The target is a DUF4177 domain-containing protein from Prevotellaceae, and the sequence here may be just one domain of it. The binding site spans a set of beta strands, their loops and a helix rich in aromatic residues.

Target sequence: MWGIYYKVNGKGQYKNYMDGTYTEMKKASDELIARATAKGFKMIRRAQGTGGVNLTYSDGKTRVEIVYVENERDREWLAFFDKCQAEREAKAA

Starting minibinder, 89 residues: SKSFSPEKFKKLLSDFKFRGILYADRLGLDLFDEINEMFDLGIDLVDEGKTDEEVLKEMKKYAKSKGDKDLVTYYEWFLKYYKIQLAKQ

Computed backbone of the complex, before any changes:
């Protein structure tokens, strides 16, 4: 399961654009990039690795940060992060 | 000392980077650039032939150099995850 998430101008939290198989995600990504390119957006940052890609597009005025991630909602990952966050919150109290 | 192959260590770094960016964001932590930089440093050092221990040391140094306790905490979360995964290998 892959997800596409985005944030505009660093405001708020990442919003879910779609979830799907790798093929569905790739098709949605290609269409999104084509539309952005037609509007004059250019890629200004790319970080790629196993299970994810981070992109930043800009037209000079608007910056869009896009995160592609595999299995972001995996229960083992969420449990690990939730445990770490609970420990962090306990220390802050 | 026990360690990962370069390929497995890079997978660990990459997985933790991408998933952690979204998790940190949900907590209201503005760490996108810092997480990318710290983990990309780690991945680059693996490609340079550094050991797991050398990579972790440099990532810790990076996190501390930023003066951001949340970034240092995020590094510590990765170190914990690394140790858990290493024990399973």
């Amino acid at each position: 399961m892959w997800g596409i998430y985005y944030k505009v101008n660093g405001k708020g939290q990442y919003k879910n654009y779609m979830d799907g198989t790798y093929t569905e995600m790739k098709k949605a990504s290609d269409e999104l990039i084509a539309r952005a390119t037609a509007k004059g957006f250019k890629m200004i940052r790319r970080a790629q690795g196993t299970g994810g890609v981070n992109l930043t597009y800009s037209d000079g005025k608007t910056r869009v940060e896009i995160v592609y991630v595999e299995n972001e909602r995996d229960r083992e990952w969420l449990a690990f992060f939730d445990k770490c966050q609970a420990e962090r919150e306990a220390k802050a109290a | 000392s026990k360690s990962f192959s370069p390929e497995k260590f890079k997978k660990l770094l990459s997985d933790f980077k991408f998933r952690g960016i979204l998790y940190a964001d949900r907590l209201g932590l503005d760490l996108f650039d810092e997480i990318n930089e710290m983990f990309d440093l780690g991945i680059d050092l693996v490609d340079e032939g550094k050991t797991d221990e050398e990579v972790l040391k440099e990532m810790k140094k990076y996190a501390k150099s930023k003066g951001d306790k949340d970034l240092v905490t995020y590094y510590e979360w990765f170190l914990k995850y690394y140790k858990i995964q290493l024990a399973k290998q």

All structures and binding outcomes here come from computational prediction rather than measurement.

At the start, the binder's helix 1 lies across the site, helix 2 meets the target's strands, and helix 4 meets the target's helix. Each round makes one or more replacements in the binder, always starting from, and compared with, the best design so far.

Round 1 tries R19M+Y23N+K80L, and predicted affinity is lower. In helix 1, M19 gives up arginine's hydrogen bond to the target's E70 backbone, and N23 loses tyrosine's bonds to target F81 and D82. In helix 4, L80 still touches target F80 but cannot form the salt bridge to E87. The lost polar contacts may explain the decline, though no single replacement can be blamed.

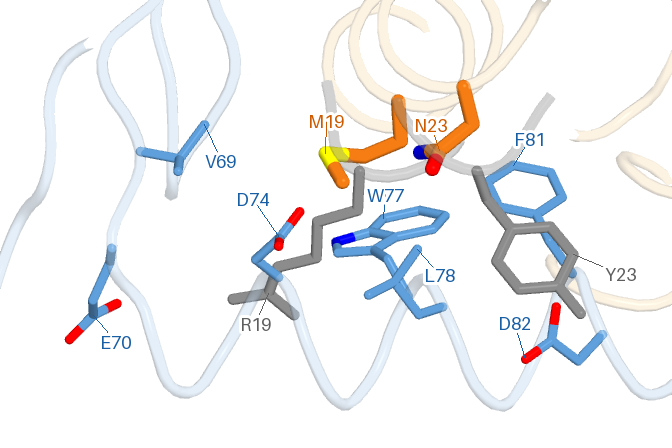
R19M and Y23N near target E70, W77, F81 and D82, with old side chains gray, new ones orange and target residues blue. Dashes in these pictures mark polar contacts in a single prediction; the description keeps to bonds found in a majority of the models.

Round 2, F16P+K80V+I84M, is expected to reduce affinity greatly. All three original residues touch target F80, and binder F16 also rests against target W77 and F81. The variant cannot be placed reliably, so its contacts are unknown. Proline removes an aromatic ring and tends to break helices, making F16P a plausible but unproven cause.

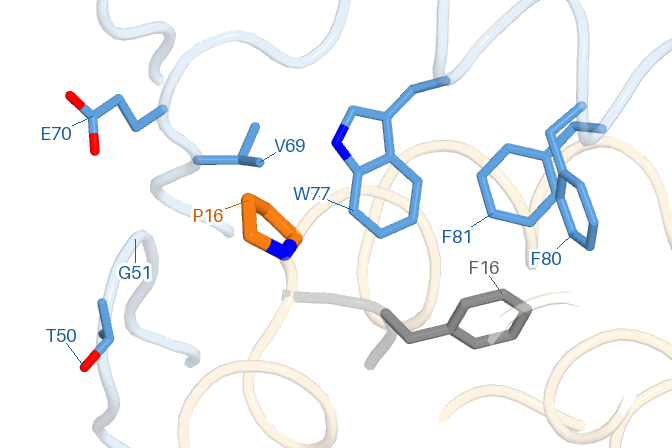
F16P laid onto the earlier design's pose, near target W77, F80 and F81.

With R19Y+L22K+L29E in round 3, predicted affinity is much higher. Y19 hydrogen-bonds to the target backbone at T50 instead of E70 and nestles among V69, R73 and W77. K22 keeps leucine's contacts with target Y5, Y14 and V67 and adds a salt bridge to D74, as suits a long carbon chain with a charged tip. Loop residue E29 has no stable partner, whereas leucine touched target R88. The credit cannot be divided here, and all three replacements are carried forward.

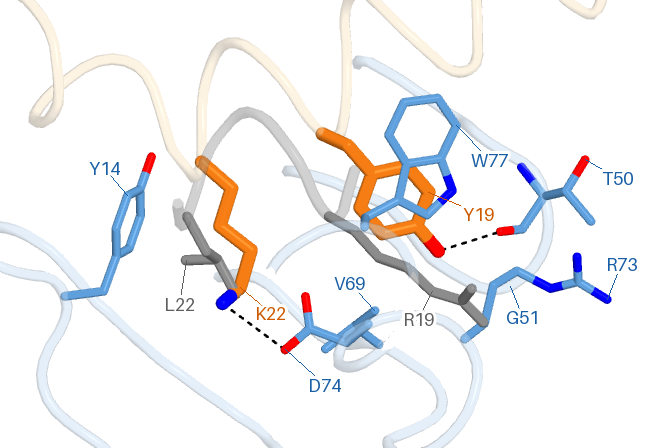
R19Y and L22K among target Y14, T50, V69, R73, D74 and W77.

Round 4 makes S14Y in helix 1, which is predicted to impair binding. Serine only grazes target Q48 and G49, while tyrosine reaches R45, A47 and N54. The binder moves, however, and its F18 loses target G49, G52 and V53. The added bulk seems to unseat a neighbour.

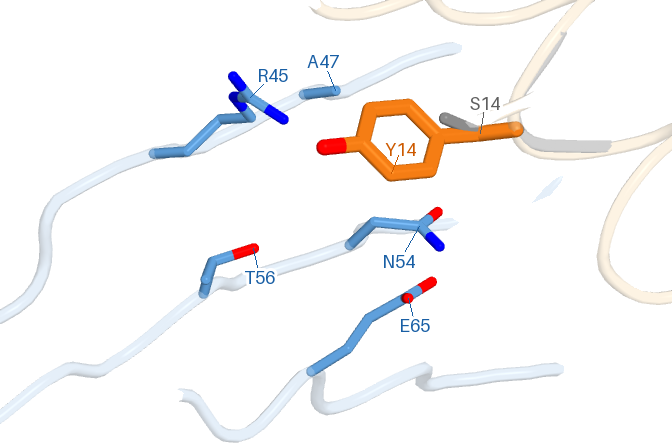
S14Y near target R45, A47 and N54, with the old binder laid onto the new pose.

Y19N, in round 5, lowers predicted affinity. Asparagine retains contact with target W77 but loses V69, R73 and the bond to the T50 backbone. Nearby, binder D15 stops resting on target T50 and W77 and pairs with R73. A short amide probably cannot span the space that tyrosine fills.

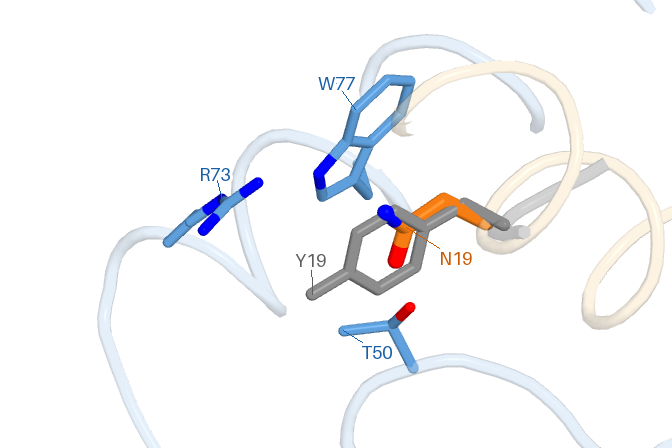
Y19N near target T50, R73 and W77, with the old binder laid onto the new pose.

Round 6 tests Y19G, also expected to reduce affinity. Without a side chain, the position merely brushes target W77 and F81, and the bond to T50 disappears. Lost packing is a likely cause, and glycine may also loosen helix 1.

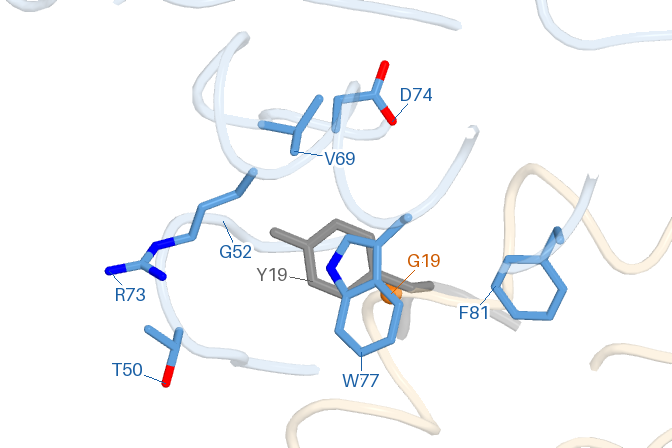
Y19G beside target T50, V69, R73, W77 and F81.

In round 7, E29R is predicted to impair binding severely. Neither side chain holds a lasting contact with the target from this loop, so direct contacts do not explain the result. Elsewhere, binder Y19 loses target R73 and its bond to T50, and binder F16 loses target F81. The charge reversal may act indirectly.

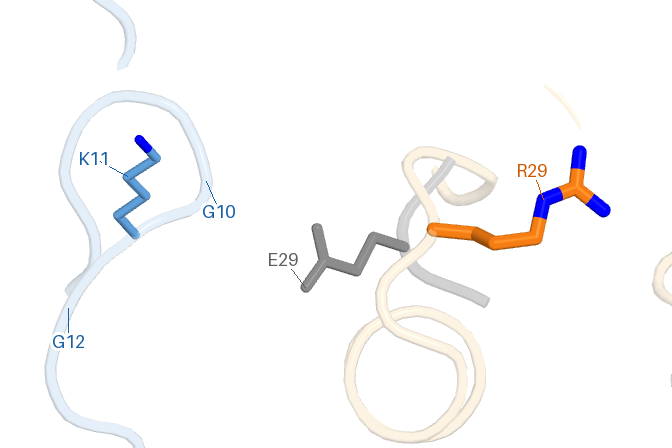
E29R near target G10, K11 and G12.

Round 8 brings Y19K, and predicted affinity is far lower. Lysine keeps the bond to the target's T50 backbone, still touches W77 and adds a salt bridge to D74. Yet it loses target V69 and R73, and the binder settles differently. Polar contacts apparently cannot substitute for the fit of the tyrosine ring.

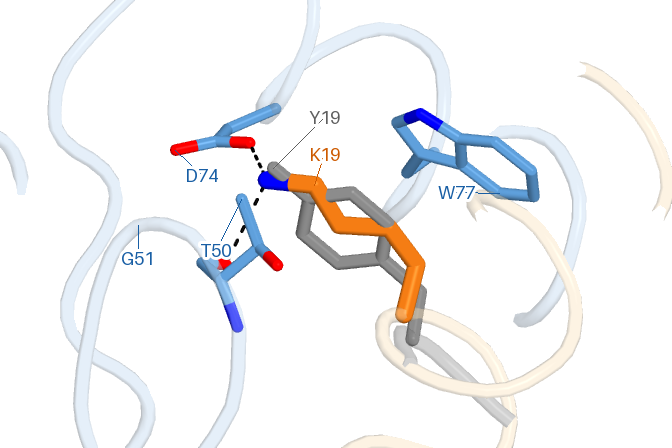
Y19K near target T50, D74 and W77, with the old binder laid onto the new pose.

N36G, in round 9, leaves predicted affinity essentially unchanged. The asparagine in helix 2 leans on target R45, while glycine has no consistent partner, suggesting that this contact contributes little. The replacement is not kept.

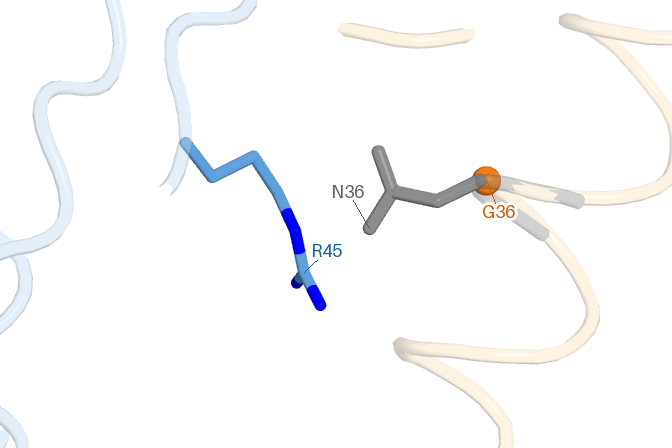
N36G beside target R45.

Round 10 combines F18W+D25N+E29R and is expected to reduce affinity sharply. In helix 1, W18 keeps most of phenylalanine's strand contacts and bonds to the target's T50 backbone. N25 bonds to the target's Y14 backbone, where aspartate only skimmed Q13, and R29 finds no regular partner. The binder shifts, and its K11 and D15 lose their hydrogen bonds to target T50. Since E29R alone causes a large predicted loss, this round says little about tryptophan.

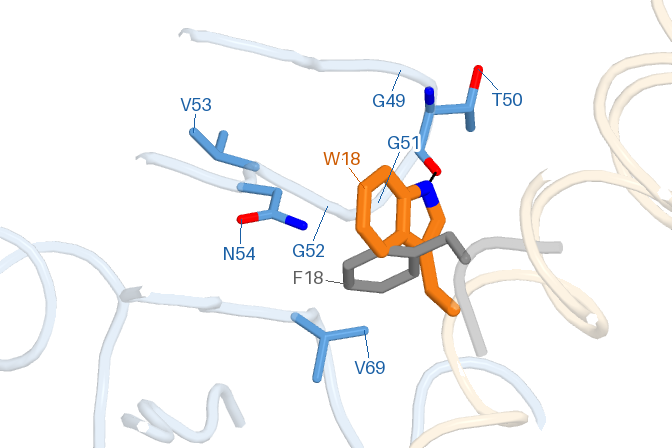
F18W against target T50, G52, V53, N54 and V69.

In round 11, F32Q is predicted to improve binding. The phenylalanine in helix 2 lies against target R45, R63 and E65, whereas glutamine makes only light contact with R45 and E65. A polar side chain may suit this charged patch better than a hydrophobic ring. Binder Y23 also moves from target D74 and W77 to D82 and Q85, so the cause need not be local. F32Q joins the best design so far.

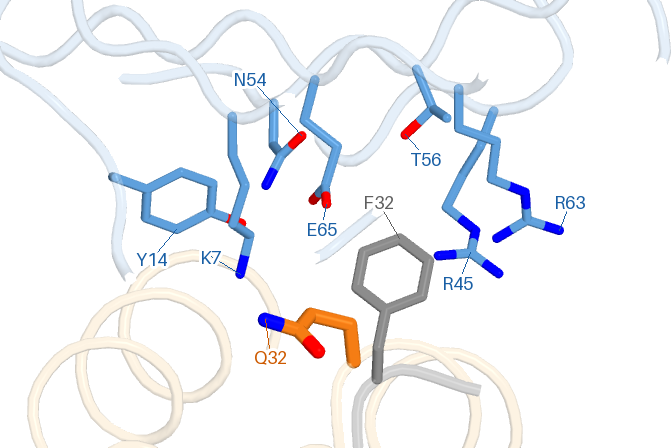
F32Q facing target R45, R63 and E65.

Round 12 introduces F18L, and predicted affinity falls steeply. Phenylalanine covers target G49, G52, V53, N54, V67 and V69, but leucine reaches only G52 and V53. The binder repositions, breaking the bond from its Y19 to target T50. Glycines leave a strand's backbone exposed, and a broad, flat ring probably covers that surface better than a branched chain.

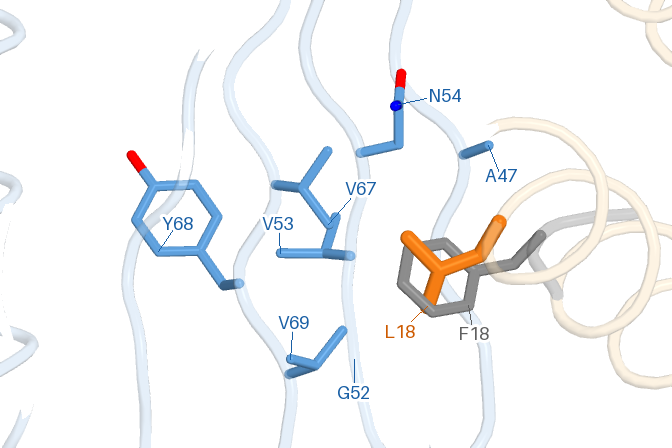
F18L over target G52, V53, N54, V67 and V69.

Y19Q+G20F+D33T, in round 13, is predicted to impair binding greatly. Q19 touches target W77 and F81 but lacks tyrosine's bond to T50. F20 presses against target F81, which glycine scarcely reached. In helix 2, T33 forfeits aspartate's salt bridges to target R45 and R63. The binder changes position, and either loss, or the added bulk, could be responsible.

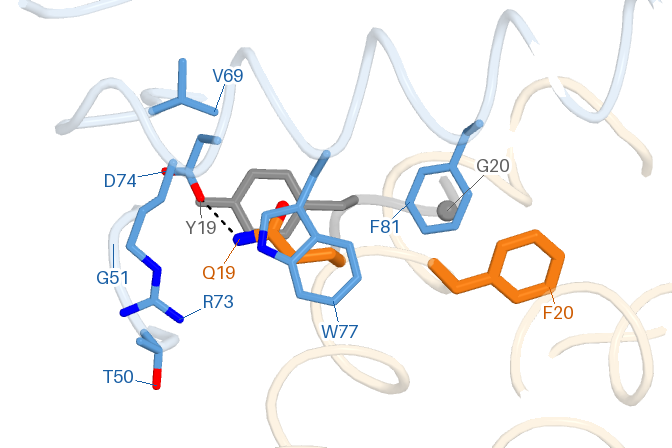
Y19Q and G20F near target T50, V69, W77 and F81.

For round 14, F18I+Y19K+W77F, predicted affinity is much lower. I18 loses target G49 and N54, while K19 pairs with target D74 but loses T50, V69 and R73, and the binder is displaced. In helix 4, binder F77 preserves tryptophan's contacts with target F81, C84, Q85 and R88. Suspicion therefore falls on the helix 1 replacements, especially as Y19K fares poorly alone.

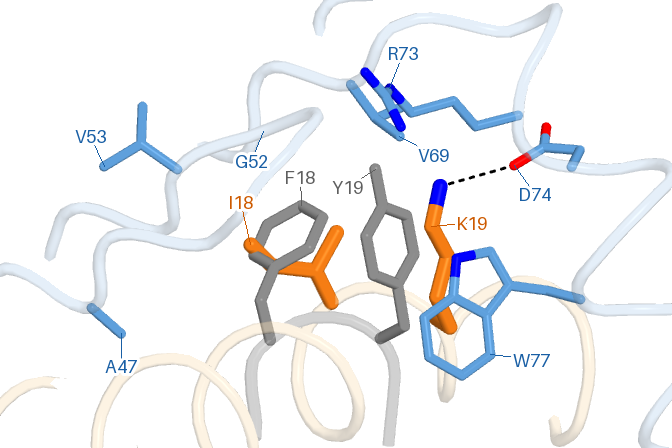
F18I and Y19K near target G52, V53, V69, D74 and W77.

Round 15 tries K22S+D25A+L27Y, which is expected to reduce affinity. S22 hydrogen-bonds to target N54 but gives up lysine's packing and its salt bridge to D74. A25 has only a backbone bond to target K7, in place of aspartate's salt bridge there and its contacts with Q13 and Y14. Y27 loses leucine's contact with target Q85. Together, the replacements appear to loosen this end of helix 1 from the target.

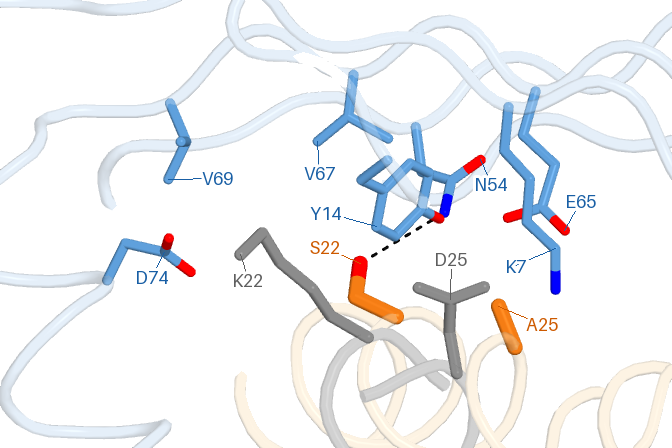
D25A and K22S near target K7, Y14, N54 and D74.

With D15Q+F18L+D33W in round 16, predicted affinity drops a long way. Q15 stays against target W77 but loses aspartate's hydrogen bonds to T50. In the altered binding arrangement, L18 has no stable hold on the strands, and W33 offers nothing for the lost salt bridges to target R45 and R63. F18L alone gives a large drop, so the cost of the other two is uncertain.

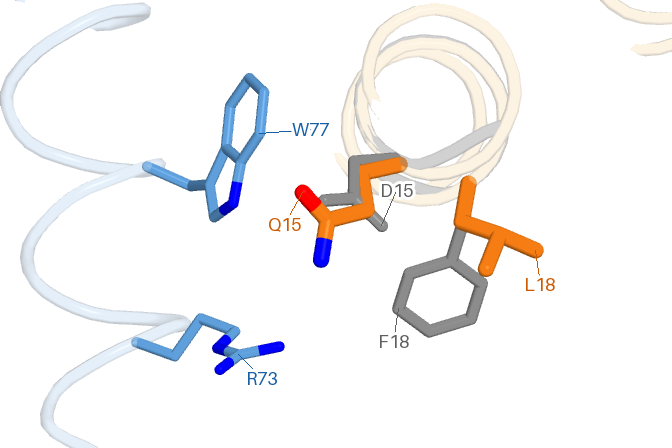
F18L and D15Q with target R73 and W77, the old binder laid onto the new pose.

Round 17, Y19H+W77Y+K80N, is predicted to impair binding strongly. H19 keeps the bond to the target's T50 backbone and adds one to target W77, but no longer reaches V69 or D74. In helix 4, binder Y77 loses target Q85 and R88, and N80 loses the salt bridge to target E87. With both helices changed, histidine cannot be judged separately.

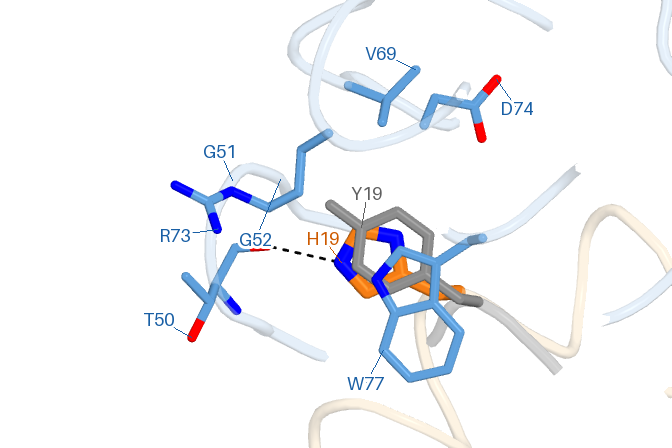
Y19H among target T50, V69, R73, D74 and W77.

In round 18, I21K is expected to reduce affinity. The isoleucine in helix 1 makes only glancing contact with target Y14 and N54. Lysine brings a positive charge close to target R45, and neighbouring binder K22 loses its packing against target V67 and D74. Charge repulsion is a reasonable explanation.

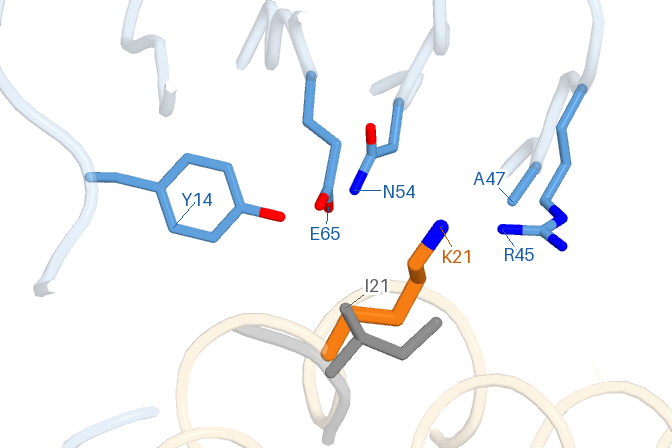
I21K near target Y14, R45 and N54.

Round 19 makes F18S, and predicted affinity is far lower. Serine maintains none of the ring's contacts with the target's strands. The binder sits differently, and its D15 loses its hydrogen bonds to target T50. As with leucine, removing the ring seems to unsettle the surrounding interface.

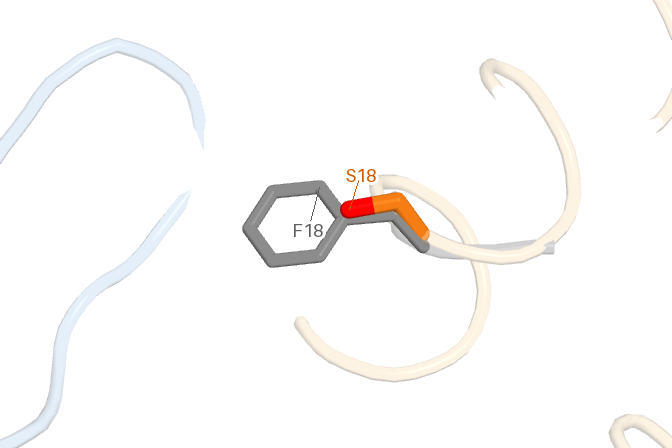
F18S with the old binder laid onto the new pose and no target residue close enough to draw.

The best design overall is the one from round 11, carrying R19Y+L22K+L29E+F32Q. Its predicted affinity is much higher than that of the starting design, and its interface is modelled with confidence.

Final sequence: SKSFSPEKFKKLLSDFKFYGIKYADRLGEDLQDEINEMFDLGIDLVDEGKTDEEVLKEMKKYAKSKGDKDLVTYYEWFLKYYKIQLAKQ

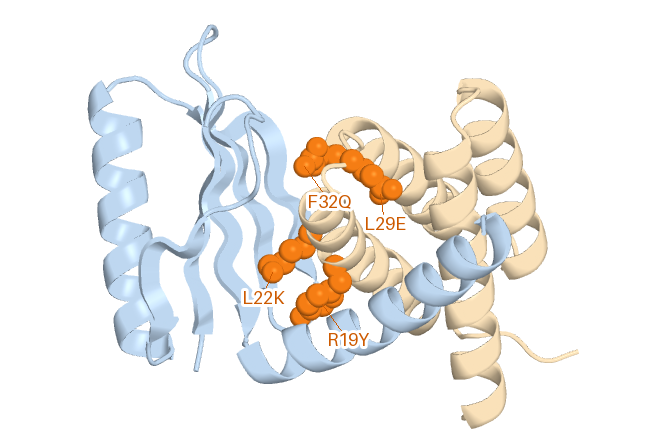
The whole final complex, with the target pale blue, the binder pale orange and side chains that differ from the start as orange spheres.

For this target, the predictions favor a binder with two adjacent aromatic residues in helix 1. Phenylalanine at 18 covers the target's strands around G49, G52 and V53. Tyrosine at 19 fits among target V69, R73 and W77 while bonding to the T50 backbone. Every single replacement of either residue lowers predicted affinity. Binder F16, Y23, W77 and Y81 add aromatic contacts along the target's helix, though none is tested alone.

Around this core, the predictions favor complementary polar groups. Binder D15 bonds to target T50, and binder K22, D25 and K80 pair with target D74, K7 and E87, respectively. Binder D33 pairs with target R45 and R63. Support for these comes from modelled contacts and combined replacements. Single replacements favor glutamine over phenylalanine at binder position 32, and glutamate over arginine at 29, which pairs with target R88 in the final model. Binder position 36 tolerates glycine.

The predictions argue against smaller or non-aromatic side chains at binder positions 18 and 19, a bulky ring at 14, and positive charge at 21 or 29. They also suggest judging any new contact by what it displaces, since several variants gain one while losing their modelled hold on the target's strands or its T50 loop.